User: An isoleucine in a loop stands out on this target, a NUDIX hydrolase from Tissierellia, with the hydrophobic side chains of an 82-residue minibinder gathered around it.

The target sequence is: MLYFRNIVTAFLFYDNQVLLMKRGEDRKIAPGYWFGVGGHMEPEEINNPYSAIYREILEETGISKDKLVDFNLKYIVYNKDPDKDEVVVNHIFFGKLSSKEFVDSDEGKLFWIDKEDALTKEFHPVIKIVLANYFKNKKAEILVGVAHPEEPYTWWYPL

The starting binder is: STREKLIAAYEKMLELLENGEDYTEAAIDVEELQAEYAKEDPEYADYVDIDGDQGLLLQAEDFMPKEDLKELIKEEIEELKQ

Predicted complex (target, then binder):
């Protein structure tokens, strides 16, 4: 039986910089890896990814949703390990902030990273592919991604 | 006890992982029992990486070789038995 793990992720921009979270080097899994702001959807949020991402942004950065500009869902990525009965569904949002102010959380430290340096960071491979696509893609369409074990590693389908 | 259930869930996950079998249910059990045990034991709450927002245990093989994951599980079991 397939288990679904629903995740929301946000990449927030101010001018030429993106707000990223870095995991501590002392963590047991993914030490020093970089992430967007986000986390698991709560059971009551399953049909409302916006509710989930606004909560995560507030919890992790202290930033309220009224500070978000042009904030939209851009990607839905399905990722299934062929050896596991789990599908990770990541709802990935992009937008801008009206200011650079934030408050760090206990989960990791937040950094403003120049766009041109973002792809040099260690991310989960699927997230890196999403960011690379976002930097090239100038259309306002929503893309559905399906992770694949062979190149190009993600198949993109416009909605 | 929650601690004993958590040890058993880790041991099941390790067994399945060693056999190349699907360990999804065992890993979900670990995740739930970690949260439950952290509520019962403040020292465990300080120890456990419960804030893995993206369910990193289930995705751990995306970040590390399988052999390293097995070793991590063995270390977690040892910690719980102390």
């Amino acid at each position: 039986m397939l288990y679904f793990r629903n995740i929301v992720t946000a990449f927030l921009f101010y001018d030429n910089q993106v707000l990223l979270m870095k995991r501590g080097e002392d963590r047991k899994i993914a030490p020093g890896y970089w992430f967007g702001v986000g986390g698991h959807m709560e059971p009551e949020e399953i049909n409302n990814p916006y509710s989930a991402i606004y909560r995560e942004i507030l919890e992790e950065t202290g930033i309220s949703k009224d500070k978000l500009v042009d904030f939209n869902l851009k990607y839905i990525v399905y990722n299934k390990d062929p050896d596991k009965d789990e599908v990770v569904v990541n709802h990935i949002f992009f937008g801008k902030l009206s200011s650079k102010e934030f408050v760090d959380s206990d989960e990791g430290k937040l950094f403003w990273i120049d766009k041109e340096d973002a792809l040099t960071k260690e991310f989960h491979p699927v997230i890196k592919i999403v960011l690379a696509n976002y930097f090239k893609n100038k259309k306002a369409e929503i893309l559905v991604g399906v992770a694949h074990p062979e190149e190009p590693y993600t198949w993109w389908y416009p909605l | 006890s929650t601690r004993e259930k958590l040890i058993a869930a880790y041991e099941k996950m390790l067994e399945l992982l060693e056999n190349g079998e699907d360990y999804t249910e065992a890993a979900i059990d670990v995740e739930e029992l970690q949260a439950e045990y952290a509520k019962e034991d403040p020292e465990y709450a300080d120890y456990v990486d419960i804030d893995g927002d993206q369910g990193l245990l289930l995705q751990a093989e995306d970040f590390m070789p399988k052999e390293d994951l097995k070793e991590l599980i063995k270390e977690e079991i040892e910690e719980l038995k102390q």

How do they meet?

Model: That isoleucine is the target's Ile29, contacted by binder Leu56, Leu57, Ala60, Phe63 and Met64. Binder carboxylates pair with target Arg5, Arg23, Arg27 and Lys28, while binder residues 22 to 24 lie against target Lys84 and Asp85. All structures and outcomes here are computed, and no binder has been made or tested.

User: The opening round changes binder aspartate 53 to glutamate. What happens?

Model: The substitution is predicted to be tolerated. Asp53, in helix 4, has no steady target contact. The longer glutamate forms a salt bridge with target Arg23, but without a clear gain, so the starting binder remains the parent sequence.

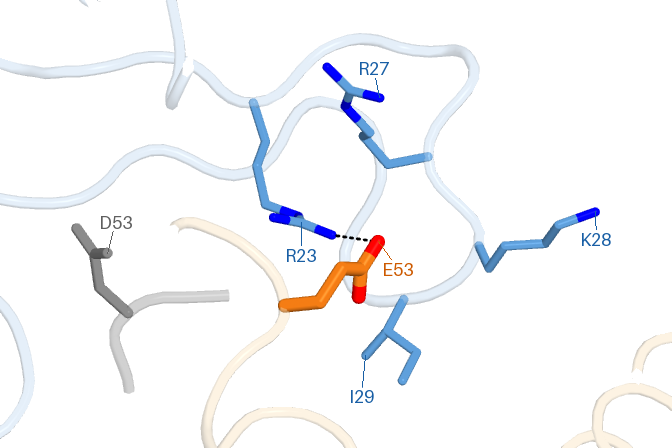
Aspartate 53 to glutamate near target Arg23, Arg27, Lys28 and Ile29, with the old binder laid onto the new pose (old side chain gray, new orange, target blue). Dashes in these pictures mark polar contacts in a single prediction; a bond that most other predictions lack is treated as absent in the text.

User: What about aspartate 22 to tryptophan with leucine 56 to tryptophan?

Model: The modelled interface deteriorates sharply, and no reliable binding arrangement emerges. In the parent, Asp22 hydrogen-bonds to the backbone of target Asp85, and Leu56 nestles against target Arg23, Ile29 and Phe35. Either bulky ring might disrupt that fit.

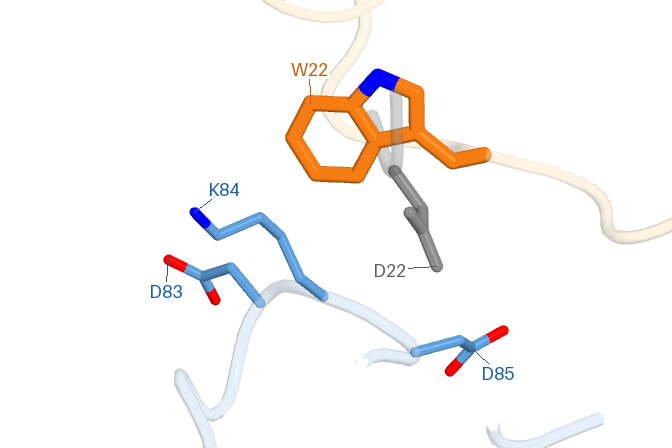
Aspartate 22 to tryptophan near target Asp83, Lys84 and Asp85, with the variant laid onto the earlier pose.

User: And aspartate 53 to histidine?

Model: The calculation has no real preference. Histidine only grazes target His40. Elsewhere, binder Asp51 gains a salt bridge with target Arg23, and binder Gln59 loses contact with target Val88. The parent stays.

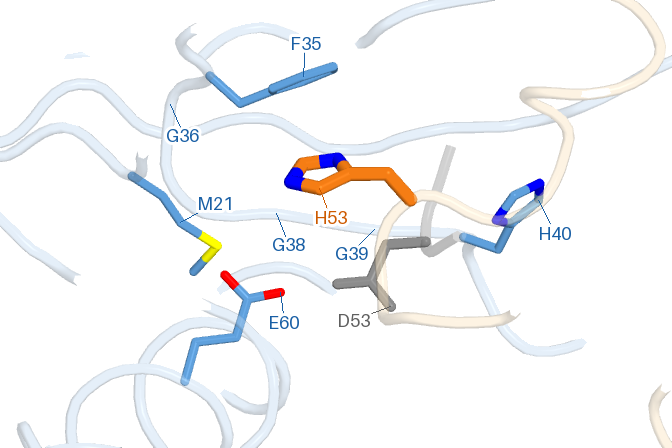
Aspartate 53 to histidine near target Phe35, His40 and Glu60.

User: Aspartate 53 to leucine?

Model: It is about level by the score and is not kept. Leucine merely brushes target Arg23. Acidic, aromatic and aliphatic replacements fare alike, suggesting that this parent depends little on position 53.

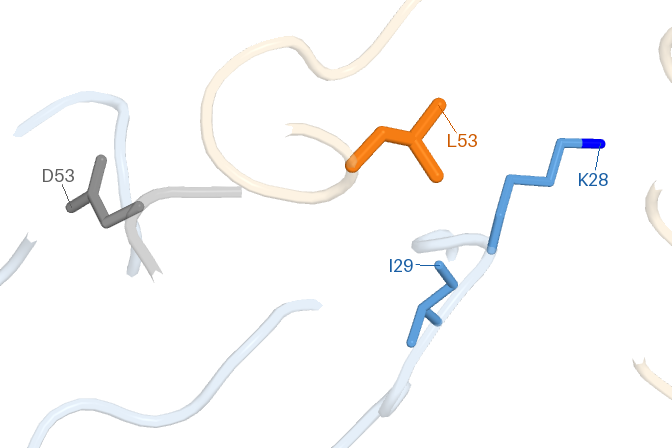
Aspartate 53 to leucine near target Lys28 and Ile29, with the old binder laid onto the new pose.

User: How does leucine 58 to glutamine fare?

Model: It is predicted to be severely damaging, leaving the binder's placement uncertain. Leu58, in a loop, rests against target Glu86 and hydrogen-bonds through its backbone to target Lys84. Glutamine could make that backbone bond too, so the likely loss is leucine's nonpolar packing.

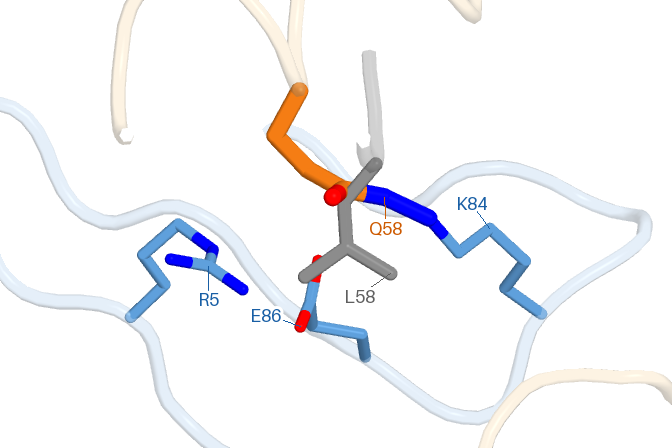
Leucine 58 to glutamine near target Arg5, Lys84 and Glu86.

User: Alanine 60 to leucine?

Model: The calculation strongly disfavors it and settles on no dependable complex. Ala60, in the same loop, presses its methyl group against target Ile29. Leucine is also hydrophobic, so it is probably too large for the space.

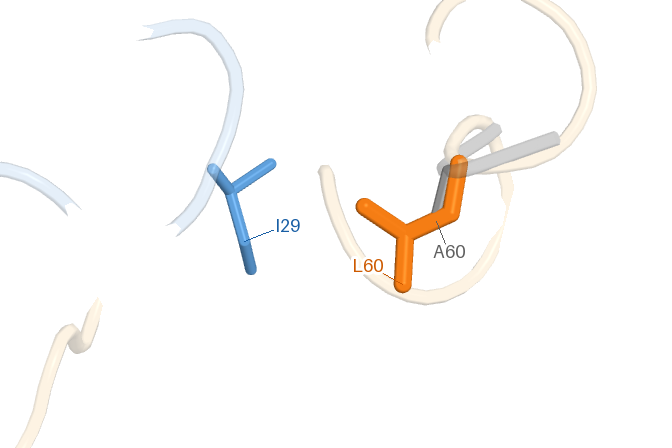
Alanine 60 to leucine beside target Ile29.

User: Suppose aspartate 22 to glutamine comes with aspartate 49 to lysine.

Model: The pair is predicted to be tolerated, though not carried forward. Gln22 lies against target Lys84 and Asp85, shedding both aspartate's hydrogen bond and its unfavorable charge. Lys49 gives up salt bridges to target Arg23 and Arg27 and only skims target Asp106. A gain and a loss may cancel, or both may be minor.

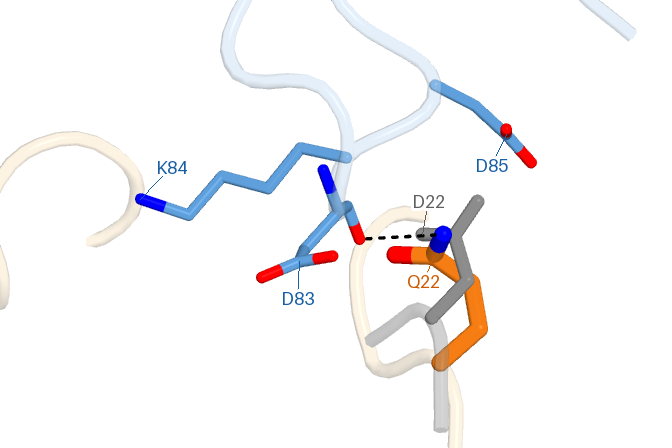
Aspartate 22 to glutamine near target Asp83, Lys84 and Asp85.

User: What of isoleucine 28 to histidine with glutamine 59 to histidine?

Model: The modelled interface improves, and this becomes the parent sequence. His28, in helix 2, keeps isoleucine's contact with target Tyr3, and His59, in a loop, keeps glutamine's with target Val88. Both add hydrogen bonds to target Glu86, whose carboxylate suits a ring that can donate them. Binder Asp53 also pairs with target Arg27, and binder Gln54 meets target His40. Neither histidine can be credited alone.

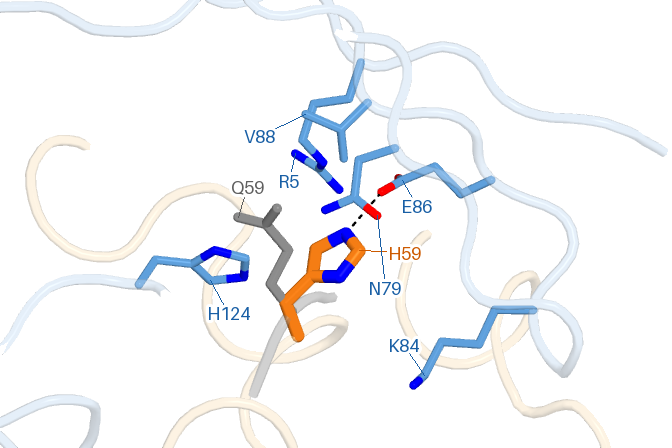
Glutamine 59 to histidine near target Arg5, Glu86 and Val88.

User: Leucine 57 to tryptophan with alanine 60 to histidine?

Model: This variant is far inferior by the score. Trp57 still contacts target Ile29, as leucine does, but His60 loses alanine's hold on it. Binder Asp22 also loses its hydrogen bond to target Asp85. Crowding at 60 would fit, although tryptophan may contribute.

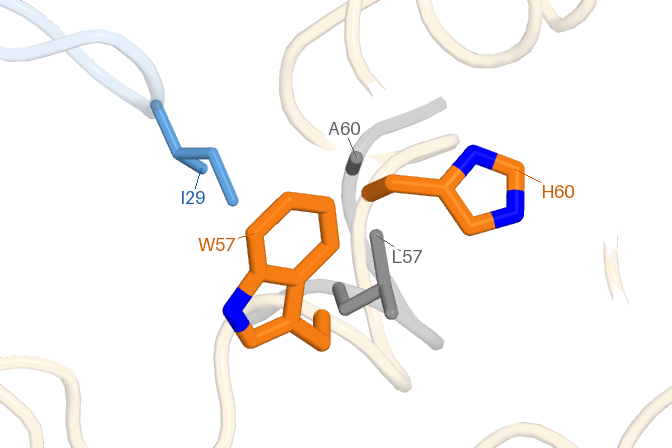
Leucine 57 to tryptophan and alanine 60 to histidine beside target Ile29.

User: Glutamate 31 to aspartate?

Model: The modelled interface is essentially as good, and the parent stays. Glu31, in helix 2, forms a salt bridge with target Arg5, which the shorter aspartate hardly reaches. That bridge appears dispensable.

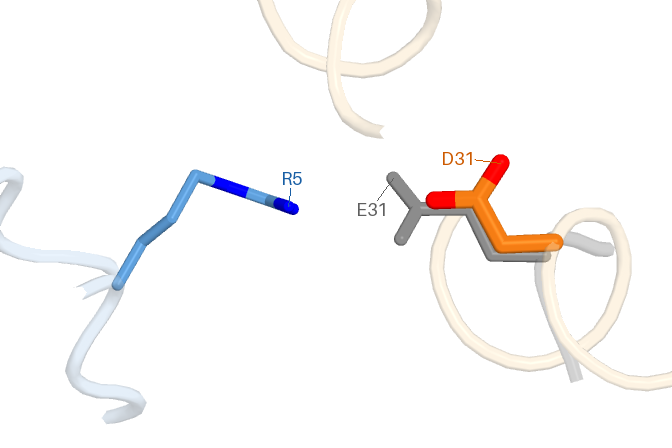
Glutamate 31 to aspartate beside target Arg5.

User: Glutamate 25 to phenylalanine?

Model: It is neither favored nor disfavored by the calculation. Glu25, also in helix 2, scarcely meets target Tyr3, whereas phenylalanine sits against it. The added packing brings no clear benefit, so Glu25 remains.

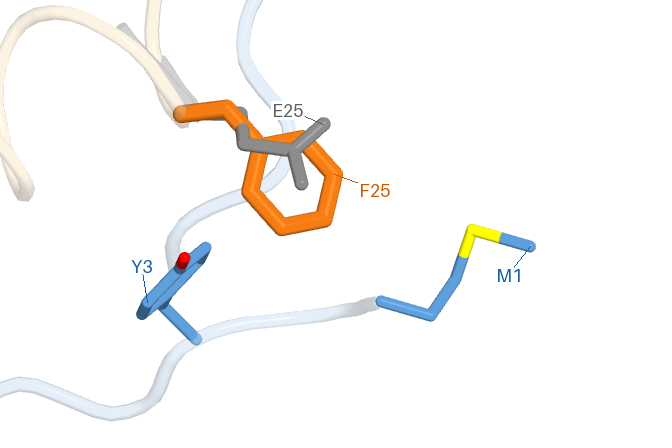
Glutamate 25 to phenylalanine near target Met1 and Tyr3.

User: Aspartate 22 to asparagine?

Model: This is predicted to be advantageous and joins the parent sequence. Asp22 touches target Lys84 and bonds to the backbone of target Asp85, but puts negative charges close together. Asparagine hydrogen-bonds to Asp85 with a neutral amide, which probably relieves that repulsion. The earlier glutamine is also neutral, but makes no such bond and comes with another substitution.

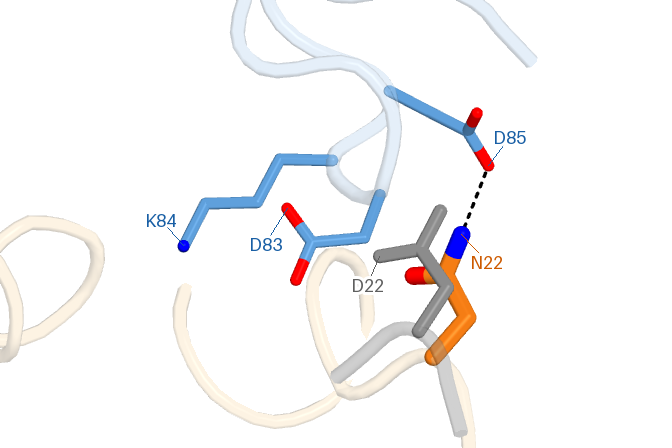
Aspartate 22 to asparagine near target Asp83, Lys84 and Asp85.

User: Glycine 55 to histidine with alanine 60 to methionine?

Model: The modelled interface deteriorates greatly. Gly55, in helix 4, is only marginally in touch with target Arg5 and His40, while histidine packs and hydrogen-bonds with His40. Met60 still meets target Ile29, but binder Met64 loses it. Enlarging position 60 is again suspect, though His55 is not cleared.

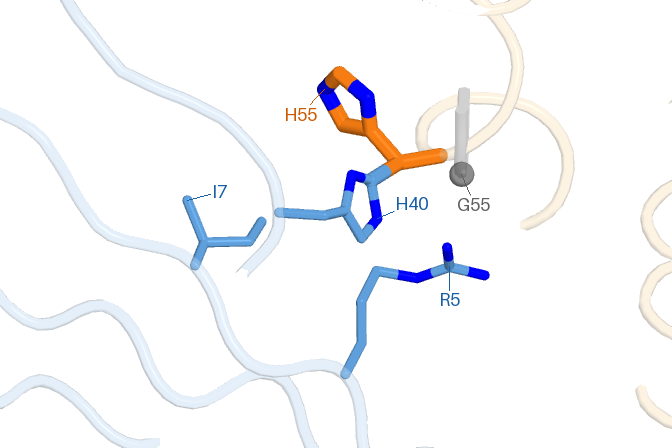
Glycine 55 to histidine near target Arg5, Ile7 and His40.

User: Glutamate 25 to methionine with phenylalanine 63 to leucine?

Model: The calculation disfavors the pair. Met25, like glutamate, hardly contacts target Tyr3. Leu63, in a loop, keeps target Tyr33 and His124 but loses phenylalanine's contact with target Ala30, and binder Asp62 stops packing against His124. Losing the broad aromatic ring is the likelier cause, though it is not isolated.

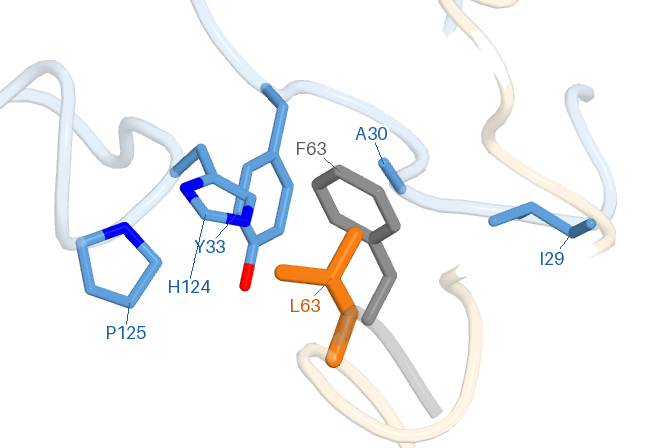
Phenylalanine 63 to leucine near target Ala30, Tyr33 and His124.

User: Glycine 52 to valine with glutamine 54 to threonine?

Model: They come out roughly even by the score and are not adopted. Val52 loses glycine's backbone hydrogen bond to target Arg23, and Thr54 trades glutamine's packing against target His40 for glancing contact with it and Arg5. The lost interactions seem to matter little.

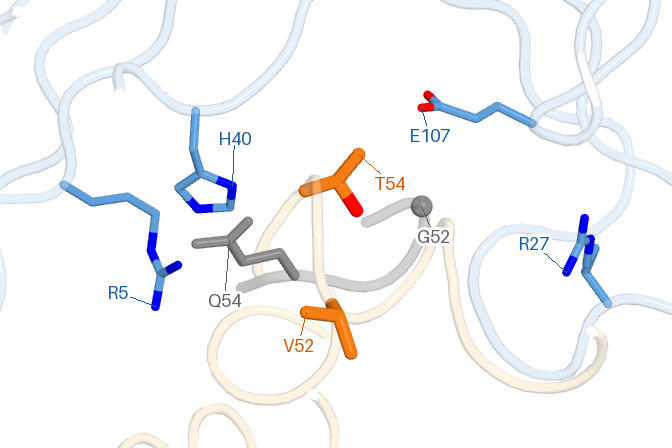
Glycine 52 to valine and glutamine 54 to threonine near target Arg5, Arg27, His40 and Glu107.

User: Glycine 55 to alanine?

Model: The variant is superior by the score and becomes the parent sequence. Alanine only brushes target Arg5 and His40, as glycine does, so its own contacts do not explain the gain. It may steady helix 4, since alanine favors helices. Nearby, binder Asp49 gains a salt bridge with target Arg23, and binder Asp53 shifts from target Arg27 to Lys28.

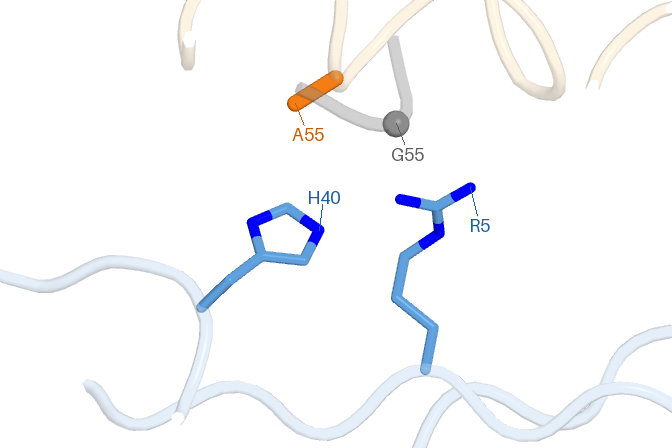
Glycine 55 to alanine near target Arg5 and His40.

User: Which design is best overall?

Model: The one carrying Asn22, His28, Ala55 and His59. It is far superior to the start by the score, with a confidently predicted interface.

Its sequence is: STREKLIAAYEKMLELLENGENYTEAAHDVEELQAEYAKEDPEYADYVDIDGDQALLLHAEDFMPKEDLKELIKEEIEELKQ

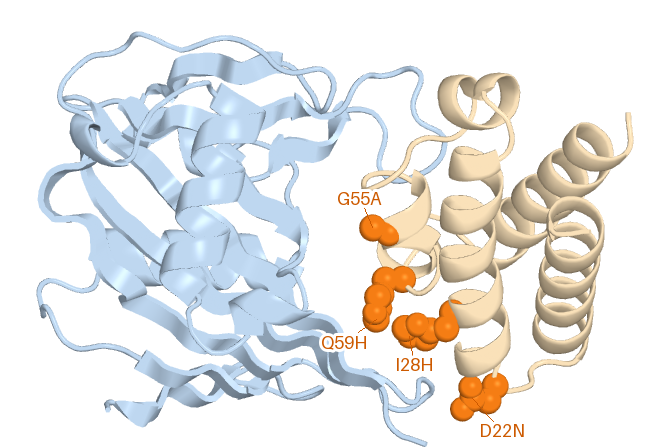
The final complex, with the target pale blue, the binder pale orange and side chains that differ from the start as orange spheres.

User: What does this target want from a binder?

Model: The predictions favor close hydrophobic packing around target Ile29, supplied here by binder Leu56, Leu57, Met64 and a small alanine at 60. They favor leucine at 58 against target Lys84 and Glu86, and probably phenylalanine at 63 against target Ala30, Tyr33 and His124.

The target's acidic residues appear to suit hydrogen-bond donors: asparagine at binder position 22 for Asp85, and histidines at 28 and 59, assessed only together, for Glu86. Alanine is preferred to glycine at 55. Binder positions 25, 31 and 52 to 54 look more permissive, and an extra salt bridge or ring contact there need not help.

The calculation argues against enlarging Ala60, putting polar glutamine at 58, introducing tryptophans at 22 and 56 together, or keeping a negative charge beside target Asp85.